Q: The target is a NUDIX domain-containing protein from Propionibacteriaceae: MGVTEERIRNLVVGLVVRDGHVLLEEYPGDAWQGSFLRALGGGLEFGERVVEGLSREFREELDVEVEAVRSLGCLDNIFTWQGRPAHEVVHVFEVASPGFDAWPVERRVRVPDAPTQAGWWPIAELDGRDVYPDGITDIIRSLEDDR

The starting binder is a nanobody: QVQLVESGGGLVQAGGSLRLSCAVSGRTFSDDGLGWFRQAPGKEREFVATISVDDGSTLYADSVKGRFTISRDTAKNMVFLQMNSLKIEDTALYYCAVVKNLRFSRGLFYVRAKYWGQGTQVTVSS

Structure prediction before any mutation:
């Protein structure tokens, strides 16, 4: 007998804004789905503090060490994915790292074993893109305004 | 450290079936999935199927949908790929993987391999 458990996923993502740009990962689009952008990060693990998860995700995706600068709040996202309910709480942090501070604006870094690349995207152009998690663009703009 | 060991590959005639197995050892996490990728000679490695660790939901590449079924034995920490109606184009080295699975509104998804097995060869003959 198979049992599917409904779960509230906790995720952590990290944001950094520099010179009107934000560090994001792009899925470039293919025959299955269109292009979208996402904040770097992923699911928290049992027994892991939120900032530990943040560090792990940046290590895994970009091979960089990050410092959590401050919390930028949480996104509370409930949606349907392929007919199934999805519920996630996304913990959003501002991050800093020498590992990407020196990246030129035009540089794109392929994420290992993924069809995606990370780099700096102009914040002004985000309105025309699908950007995840839902609600993240408002937080990105608030972070830019505070700088 | 996560380790993955594939088995069950071999030679099979077109139209036939084959079942791949993968033994998984080590820790996996809540947004992780288990999955299969394949690489045909001269081609890039491609996604085949995943199953989420947390709720058992599945995702398939269009090229295998309806013919392949991914499944999991949680008690034995194993993942399987049942391959039916095999075509010559399915010939490839098949890799078991631990993957990061994220789902987004509007039906979008993100799959990235984190750990790989060494692969098991599947050869489909006419």
């Amino acid at each position: 007998m198979g049992v599917t458990e409904e779960r509230i996923r906790n995720l952590v993502v990290g944001l950094v804004v520099r010179d009107g740009h934000v560090l994001l990962e792009e899925y470039p689009g293919d025959a299955w789905q269109g292009s979208f952008l996402r904040a770097l990060g992923g699911g928290l693990e049992f027994g892991e503090r939120v900032v530990e998860g943040l560090s792990r995700e940046f290590r895994e995706e970009l091979d960089v060490e990050v410092e959590a600068v401050r919390s930028l709040g949480c996104l509370d996202n409930i949606f349907t994915w392929q007919g199934r309910p999805a519920h996630e709480v996304v913990h959003v942090f501002e991050v800093a790292s020498p590992g990407f501070d020196a990246w030129p604006v035009e540089r794109r870094v392929r994420v290992p074993d993924a069809p995606t690349q990370a780099g700096w995207w102009p914040i002004a152009e985000l309105d025309g893109r699908d950007v995840y998690p839902d609600g993240i663009t408002d937080i990105i703009r608030s972070l830019e305004d505070d700088r | 450290q996560v380790q993955l060991v594939e088995s069950g590959g071999g030679l099979v005639q077109a139209g036939g079936s084959l079942r791949l197995s993968c033994a998984v050892s080590g820790r996996t996490f809540s947004d992780d999935g288990l999955g299969w990728f394949r690489q045909a000679p001269g081609k890039e490695r491609e996604f085949v199927a995943t199953i989420s660790v947390d709720d058992g939901s599945t995702l398939y590449a269009d090229s295998v949908k309806g013919r392949f079924t991914i499944s999991r034995d949680t008690a034995k920490n194993m993942v399987f790929l049942q391959m039916n109606s095999l075509k010559i184009e399915d010939t490839a080295l098949y890799y078991c993987a631990v993957v990061k699975n994220l789902r987004f509104s509007r039906g979008l998804f993100y799959v990235r391999a984190k750990y790989w097995g060494q692969g098991t060869q599947v050869t489909v003959s006419s």

What is the site like?

A: It combines the target's acidic Glu45, Glu57, Glu60 and Glu61, basic Arg9 and Arg38, and aromatic Phe36, Phe79, Trp81 and Tyr132. Numbering is sequential along each chain, without an antibody scheme. All structures and binding outcomes here are computed, not measured.

Q: Binder Phe109 touches target Trp32, Gln33 and Trp81, and binder Ala113 hydrogen-bonds to target Asp113, backbone to backbone. Does F109Y with A113V bind more tightly than the start?

A: Yes, it is predicted to, and becomes the current lead, on which changes now build. The backbone bond stays and packing against target Trp32 and Gln33 goes, so the contacts don't explain the gain.

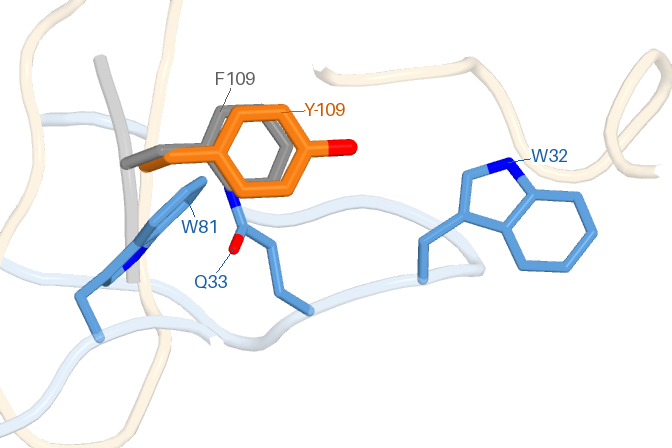
F109Y (old side chain gray, new orange) beside target Trp32, Gln33 and Trp81 (blue). In every panel, a dashed line is a polar contact in that particular model; the text follows the consensus of the predictions, so the two can differ.

Q: Binder Val111 grazes target Asp113, Ala114 and Pro115. Is V111S a gain-of-binding mutant?

A: No, predicted binding drops sharply. Serine grazes only Ala114 and the binder shifts, suggesting valine supports the CDR3 loop's shape.

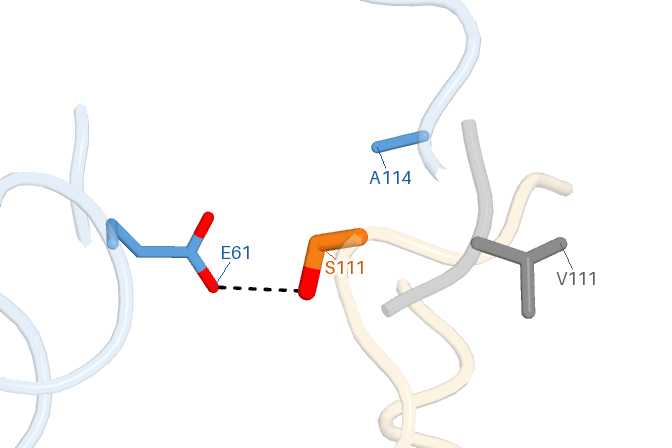
V111S near target Glu61 and Ala114, with the old binder overlaid on the new pose.

Q: Binder Tyr109 contacts target Gln33 and Trp81. Is Y109F, with V111T at that valine, stronger, weaker or unchanged?

A: Weaker, as modelled. Phenylalanine keeps Trp81 but loses the backbone bond to Gln33. Threonine brushes target Tyr27 and may be too polar here.

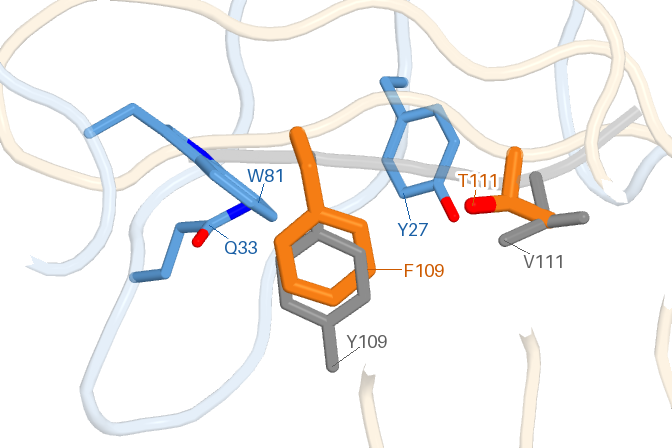
Y109F and V111T with target Tyr27, Gln33 and Trp81.

Q: Binder Gly107 skims target Gln33 and Trp81. Would G107W plus V111L bind less well than the current lead?

A: Yes, far less well in the prediction, with no reliable placement. The loop may not accommodate the added bulk.

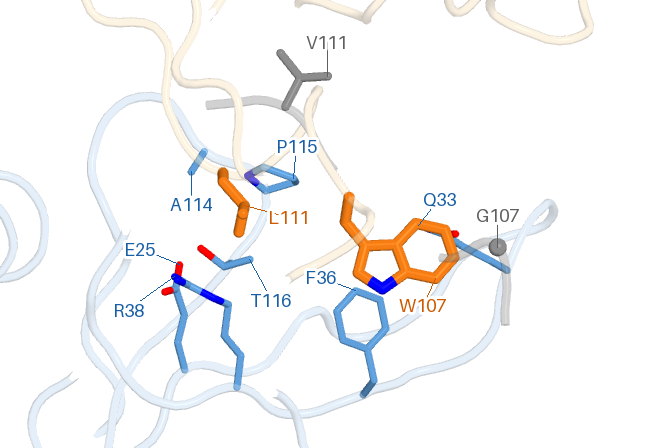
G107W and V111L overlaid on the lead's pose, near target Gln33, Phe36 and Ala114.

Q: Binder Asn101 has no stable target contact. Does N101I tighten binding?

A: No, computed binding is much weaker. Isoleucine makes no stable contact either. Binder Ser105 loses its backbone bond to target Tyr132, so the effect may be indirect.

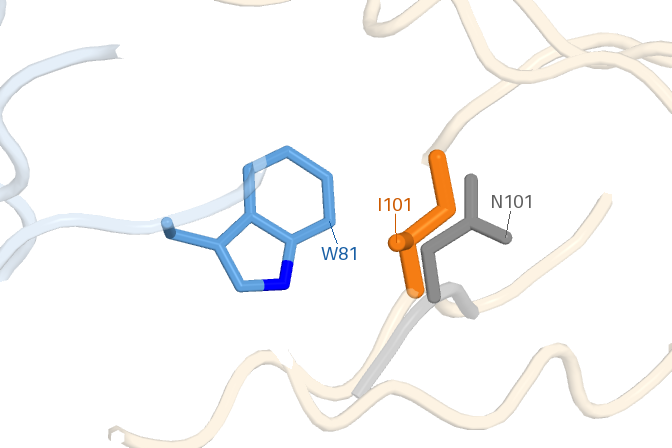
N101I with target Trp81.

Q: Binder Asp32 lacks steady contacts, Leu102 grazes target Arg38, and binder Ser105 touches target Phe79, Tyr132 and Asp134. Do D32Y, N101I, L102A and S105P together gain binding?

A: Yes, a gain is predicted, and all four enter the current lead. Proline rests against Phe79 and Tyr132, perhaps stiffening the loop, and binder Lys114 gains a salt bridge to target Glu60. No single change can be credited, and N101I's effect may depend on its neighbours.

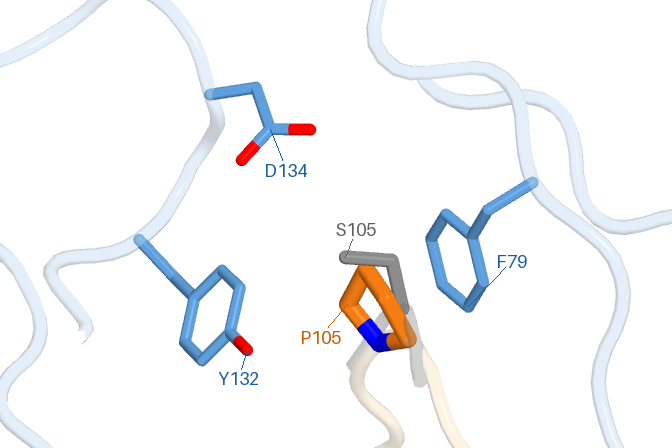
S105P with target Phe79, Tyr132 and Asp134.

Q: Binder Ser30, Thr58 and Val111 touch the target lightly, while Val113 bonds to target Asp113's backbone. Where do S30G, T58V, V111F and V113T together fall: stronger, weaker or unchanged?

A: Weaker, by prediction. Threonine adds a hydrogen bond to that backbone, but binder Trp116 stops packing against Asp113, which may offset it.

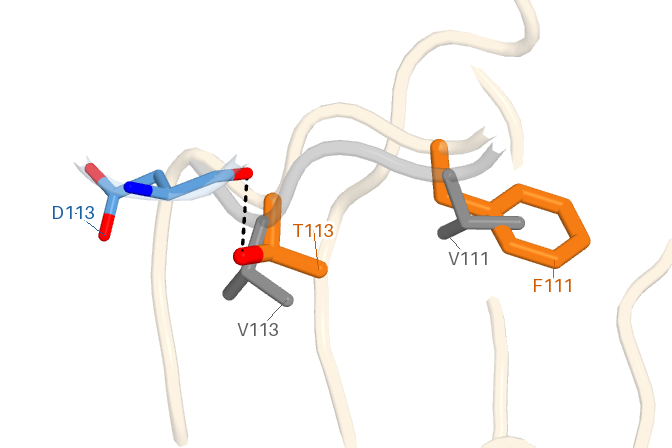
V111F and V113T with target Asp113.

Q: Binder Asp31 pairs with target Arg9, and binder Phe104 and Tyr110 both lie against target Phe36 and Arg38. Would D31H, T58Q, F104W and Y110K weaken binding?

A: Yes, greatly, in the model. Tryptophan keeps phenylalanine's contacts, but histidine loses the salt bridge. Lysine pairs with target Glu25 and Glu61, yet gives up most of tyrosine's packing and sits near positive Arg38, probably a poor trade.

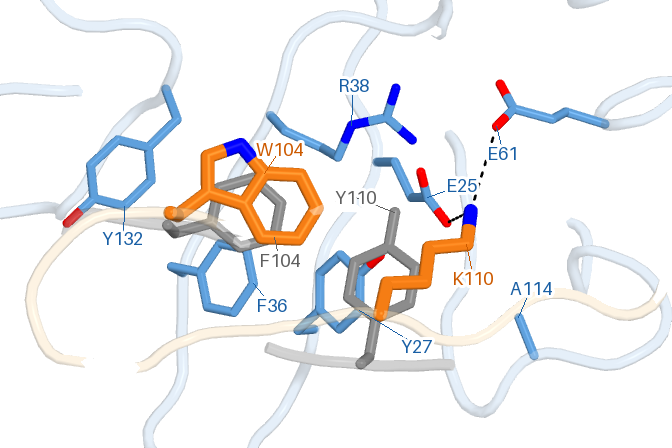
Y110K and F104W with target Glu25, Phe36, Arg38 and Glu61.

Q: Binder Phe29 grazes target Glu45, binder Val53 has no stable contact, and binder Arg112 pairs with target Glu57 and Glu61. Does a mutant with F29S, V53L, Y109F and R112K bind more tightly?

A: No, about as tightly by computation, so the lead stays. Lysine keeps the Glu61 bridge and phenylalanine keeps target Trp81, apparently preserving the essential chemistry.

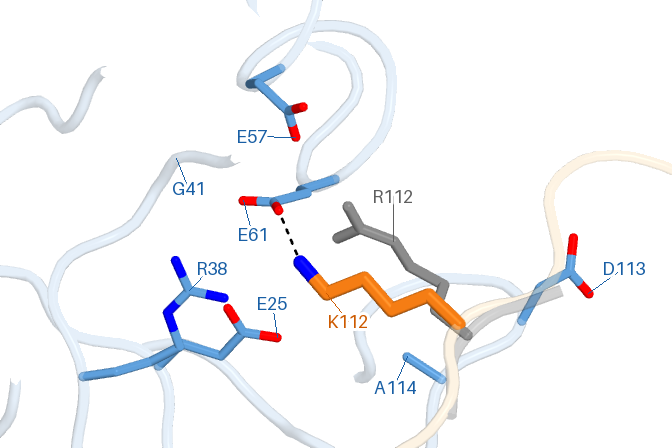
R112K with target Arg38, Glu57, Glu61 and Ala114.

Q: Does D31I, replacing the aspartate paired with target Arg9, count as a gain of binding?

A: Yes, it gains predicted binding and becomes the current lead. Isoleucine nestles against target Arg9 and Gly43, while binder Phe29 reaches target Phe46 and binder Tyr32 engages target Glu45 and Arg56. Aliphatic packing seems to seat CDR1 better than the salt bridge does.

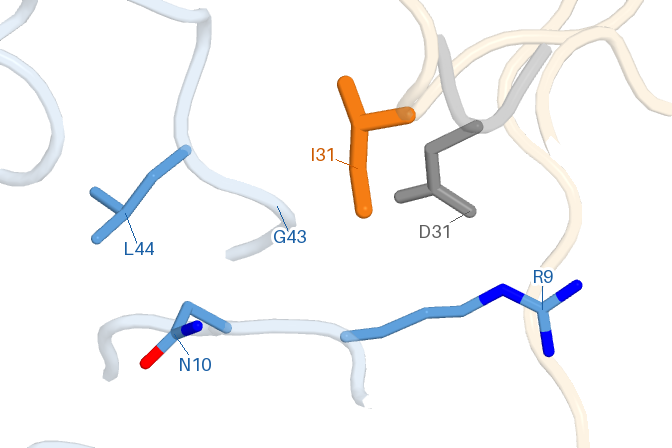
D31I with target Arg9, Asn10, Gly43 and Leu44.

Q: Binder Asp54 contacts target Arg7 and Arg9; binder Gly107, Tyr110 and Arg112 meet target Trp81, Arg38 and Glu61, respectively. Is D54N with G107P, Y110V and R112D stronger, weaker or unchanged?

A: Much weaker, as computed, with no dependable docking. Putting aspartate beside the target's glutamates is one plausible cause.

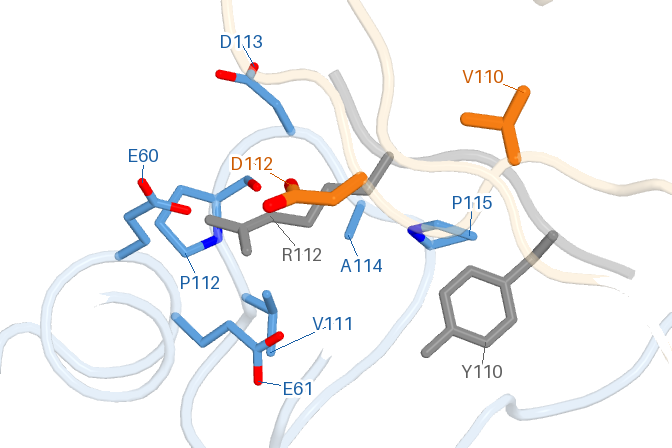
R112D and Y110V overlaid on the lead's pose, near target Glu60, Glu61 and Pro115.

Q: Binder Tyr32 hydrogen-bonds to target Glu45 and Arg56, and binder Lys114 bridges target Glu45 and Glu60. Would Y32W with K114M bind less well?

A: Yes, a large loss is predicted. Tryptophan only brushes Glu45, and methionine Glu60, so the missing polar bonds are the likely cost.

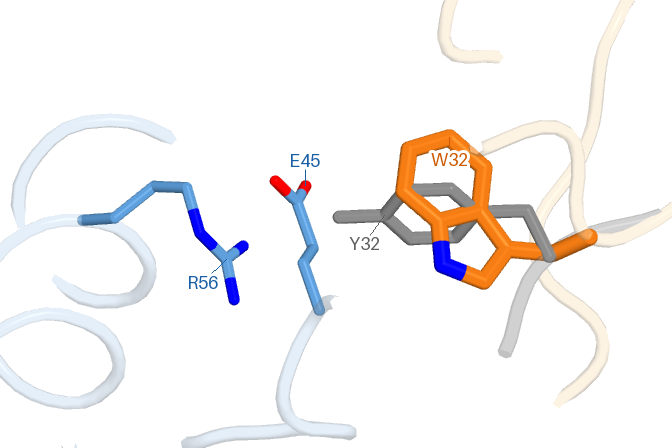
Y32W with target Glu45 and Arg56.

Q: Binder Ile31 lies against target Arg9 and Gly43, and binder Arg106 skims target Thr80 and Tyr132. Does I31Y with R106L bind more tightly?

A: No, less tightly in the model. Tyrosine keeps Arg9 but loses Gly43, and neighbouring CDR1 contacts disappear, suggesting the ring is too bulky.

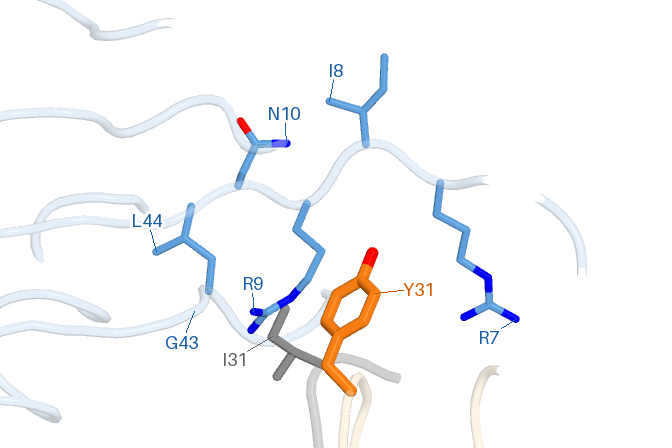
I31Y with target Arg7, Arg9 and Gly43.

Q: Binder Leu59 touches target Trp81, and binder Phe104 touches target Phe36, Arg38 and Tyr132. Do L59I and F104Q, with I31F and D54E near target Arg9, gain binding?

A: No, they are expected to lose binding. Isoleucine keeps Trp81, but glutamine loses Arg38, and binder positions 31 and 54 both leave Arg9. Any of these losses could contribute.

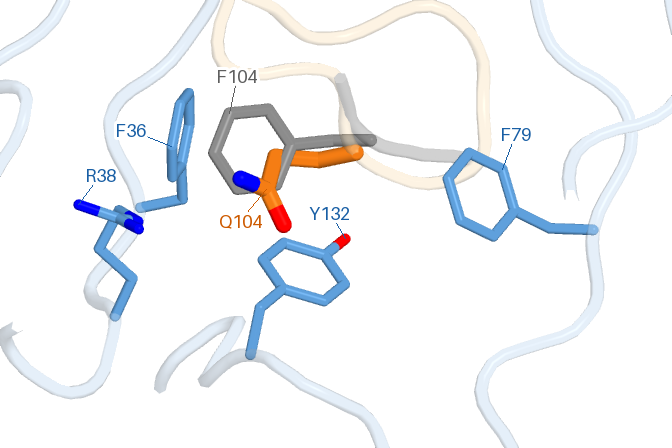
F104Q with target Phe36, Arg38, Phe79 and Tyr132.

Q: Binder Tyr109 rests on target Trp81. Does Y109E sort as stronger, weaker or unchanged?

A: Far weaker, by prediction. Glutamate still touches Trp81, but binder Leu59 no longer does. A charge probably suits this aromatic surface less than a ring does.

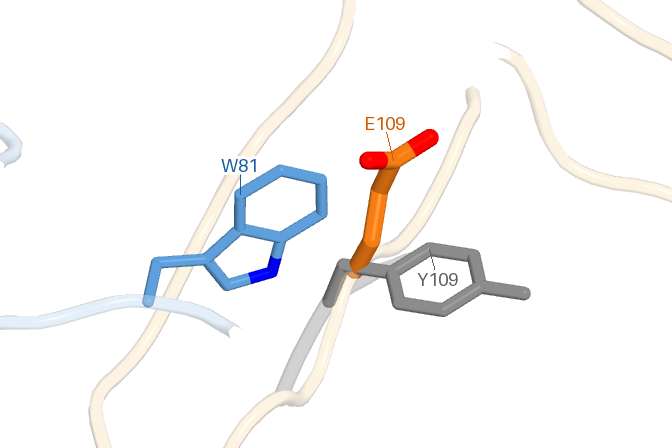
Y109E with target Trp81.

Q: Binder Ser57 just reaches target Trp81. Would S57N bind less well?

A: No, about as well in the model, and it isn't kept. Asparagine hydrogen-bonds to target Gln82 and Arg84, perhaps merely replacing bonds to water.

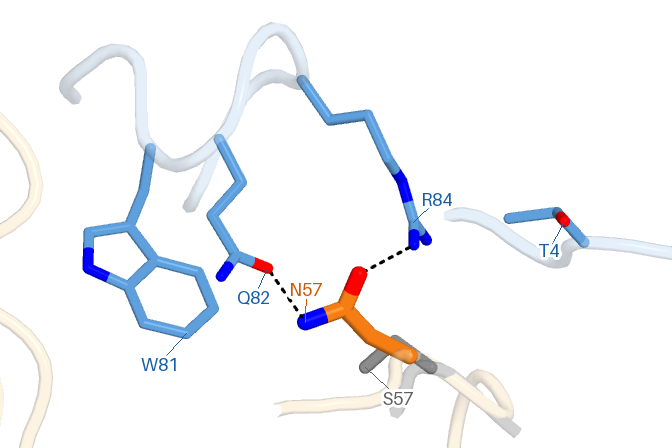
S57N with target Trp81, Gln82 and Arg84.

Q: Binder Gly56 has no stable contact, while Phe104, Gly107 and Lys114 meet target Phe36, Trp81 and Glu60, respectively. Do G56A, F104Y, G107A and K114Y tighten binding?

A: No, predicted binding falls steeply, and no trustworthy arrangement emerges. Losing lysine's charge or the glycines' flexibility could be responsible.

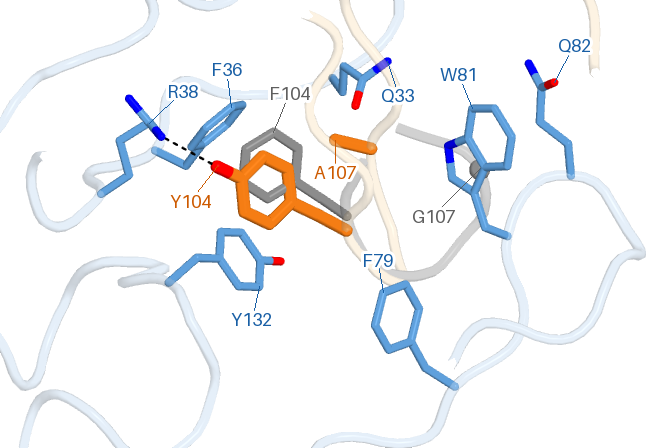
F104Y and G107A with target Phe36, Arg38, Trp81 and Tyr132.

Q: Binder Arg112 pairs with target Glu61 and bonds to the backbones of target Glu60 and Pro112. Is R112Y a gain-of-binding mutant?

A: No, the computed loss is large. Tyrosine hydrogen-bonds to target Glu25 and Tyr27 instead, and some CDR1 packing goes. This acidic patch seems to need a positive charge.

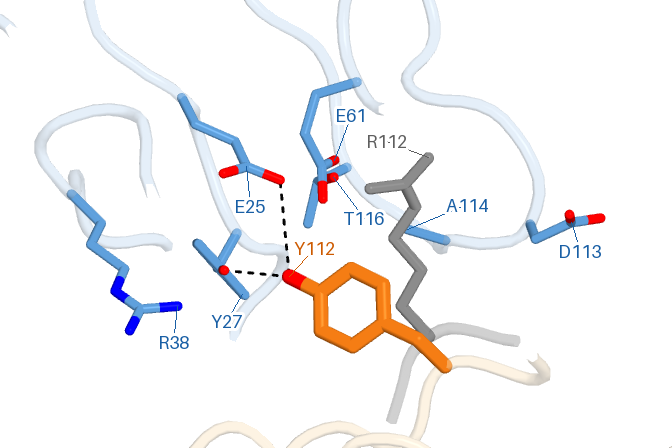
R112Y with target Glu25, Tyr27, Glu61 and Ala114.

Q: Which design is best overall?

A: The one carrying D31I, D32Y, N101I, L102A, S105P, F109Y and A113V, predicted to bind far better than the start, with a confidently modelled interface: QVQLVESGGGLVQAGGSLRLSCAVSGRTFSIYGLGWFRQAPGKEREFVATISVDDGSTLYADSVKGRFTISRDTAKNMVFLQMNSLKIEDTALYYCAVVKIARFPRGLYYVRVKYWGQGTQVTVSS

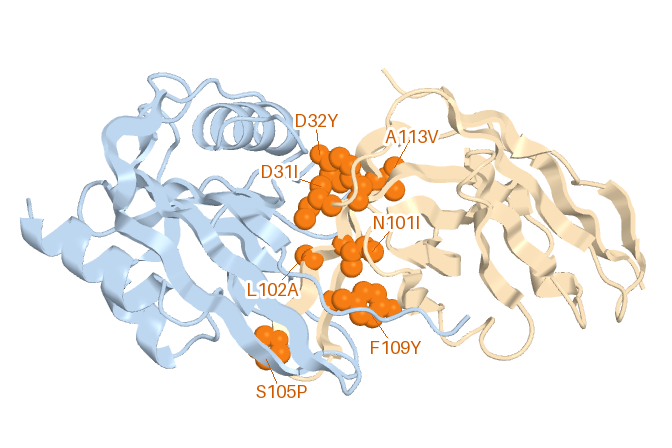
The final complex, with the target pale blue, the binder pale orange and changed side chains as orange spheres.

Q: What does this target want from a binder?

A: The predictions favor aromatic rings at binder positions 104 and 110 against target Phe36 and Arg38, and at 109 against target Trp81. They favor positive charges at 112 and 114, facing the target's glutamates, and in CDR1, isoleucine at 31 beside a hydrogen-bonding tyrosine at 32. Proline fits at 105 and valine at 111, though several of these preferences rest on combined changes.

They disfavor acid at binder position 109, polar residues at 111 and losing the charge at 112. Less certainly, they also disfavor rings at 31 and replacing binder Gly107.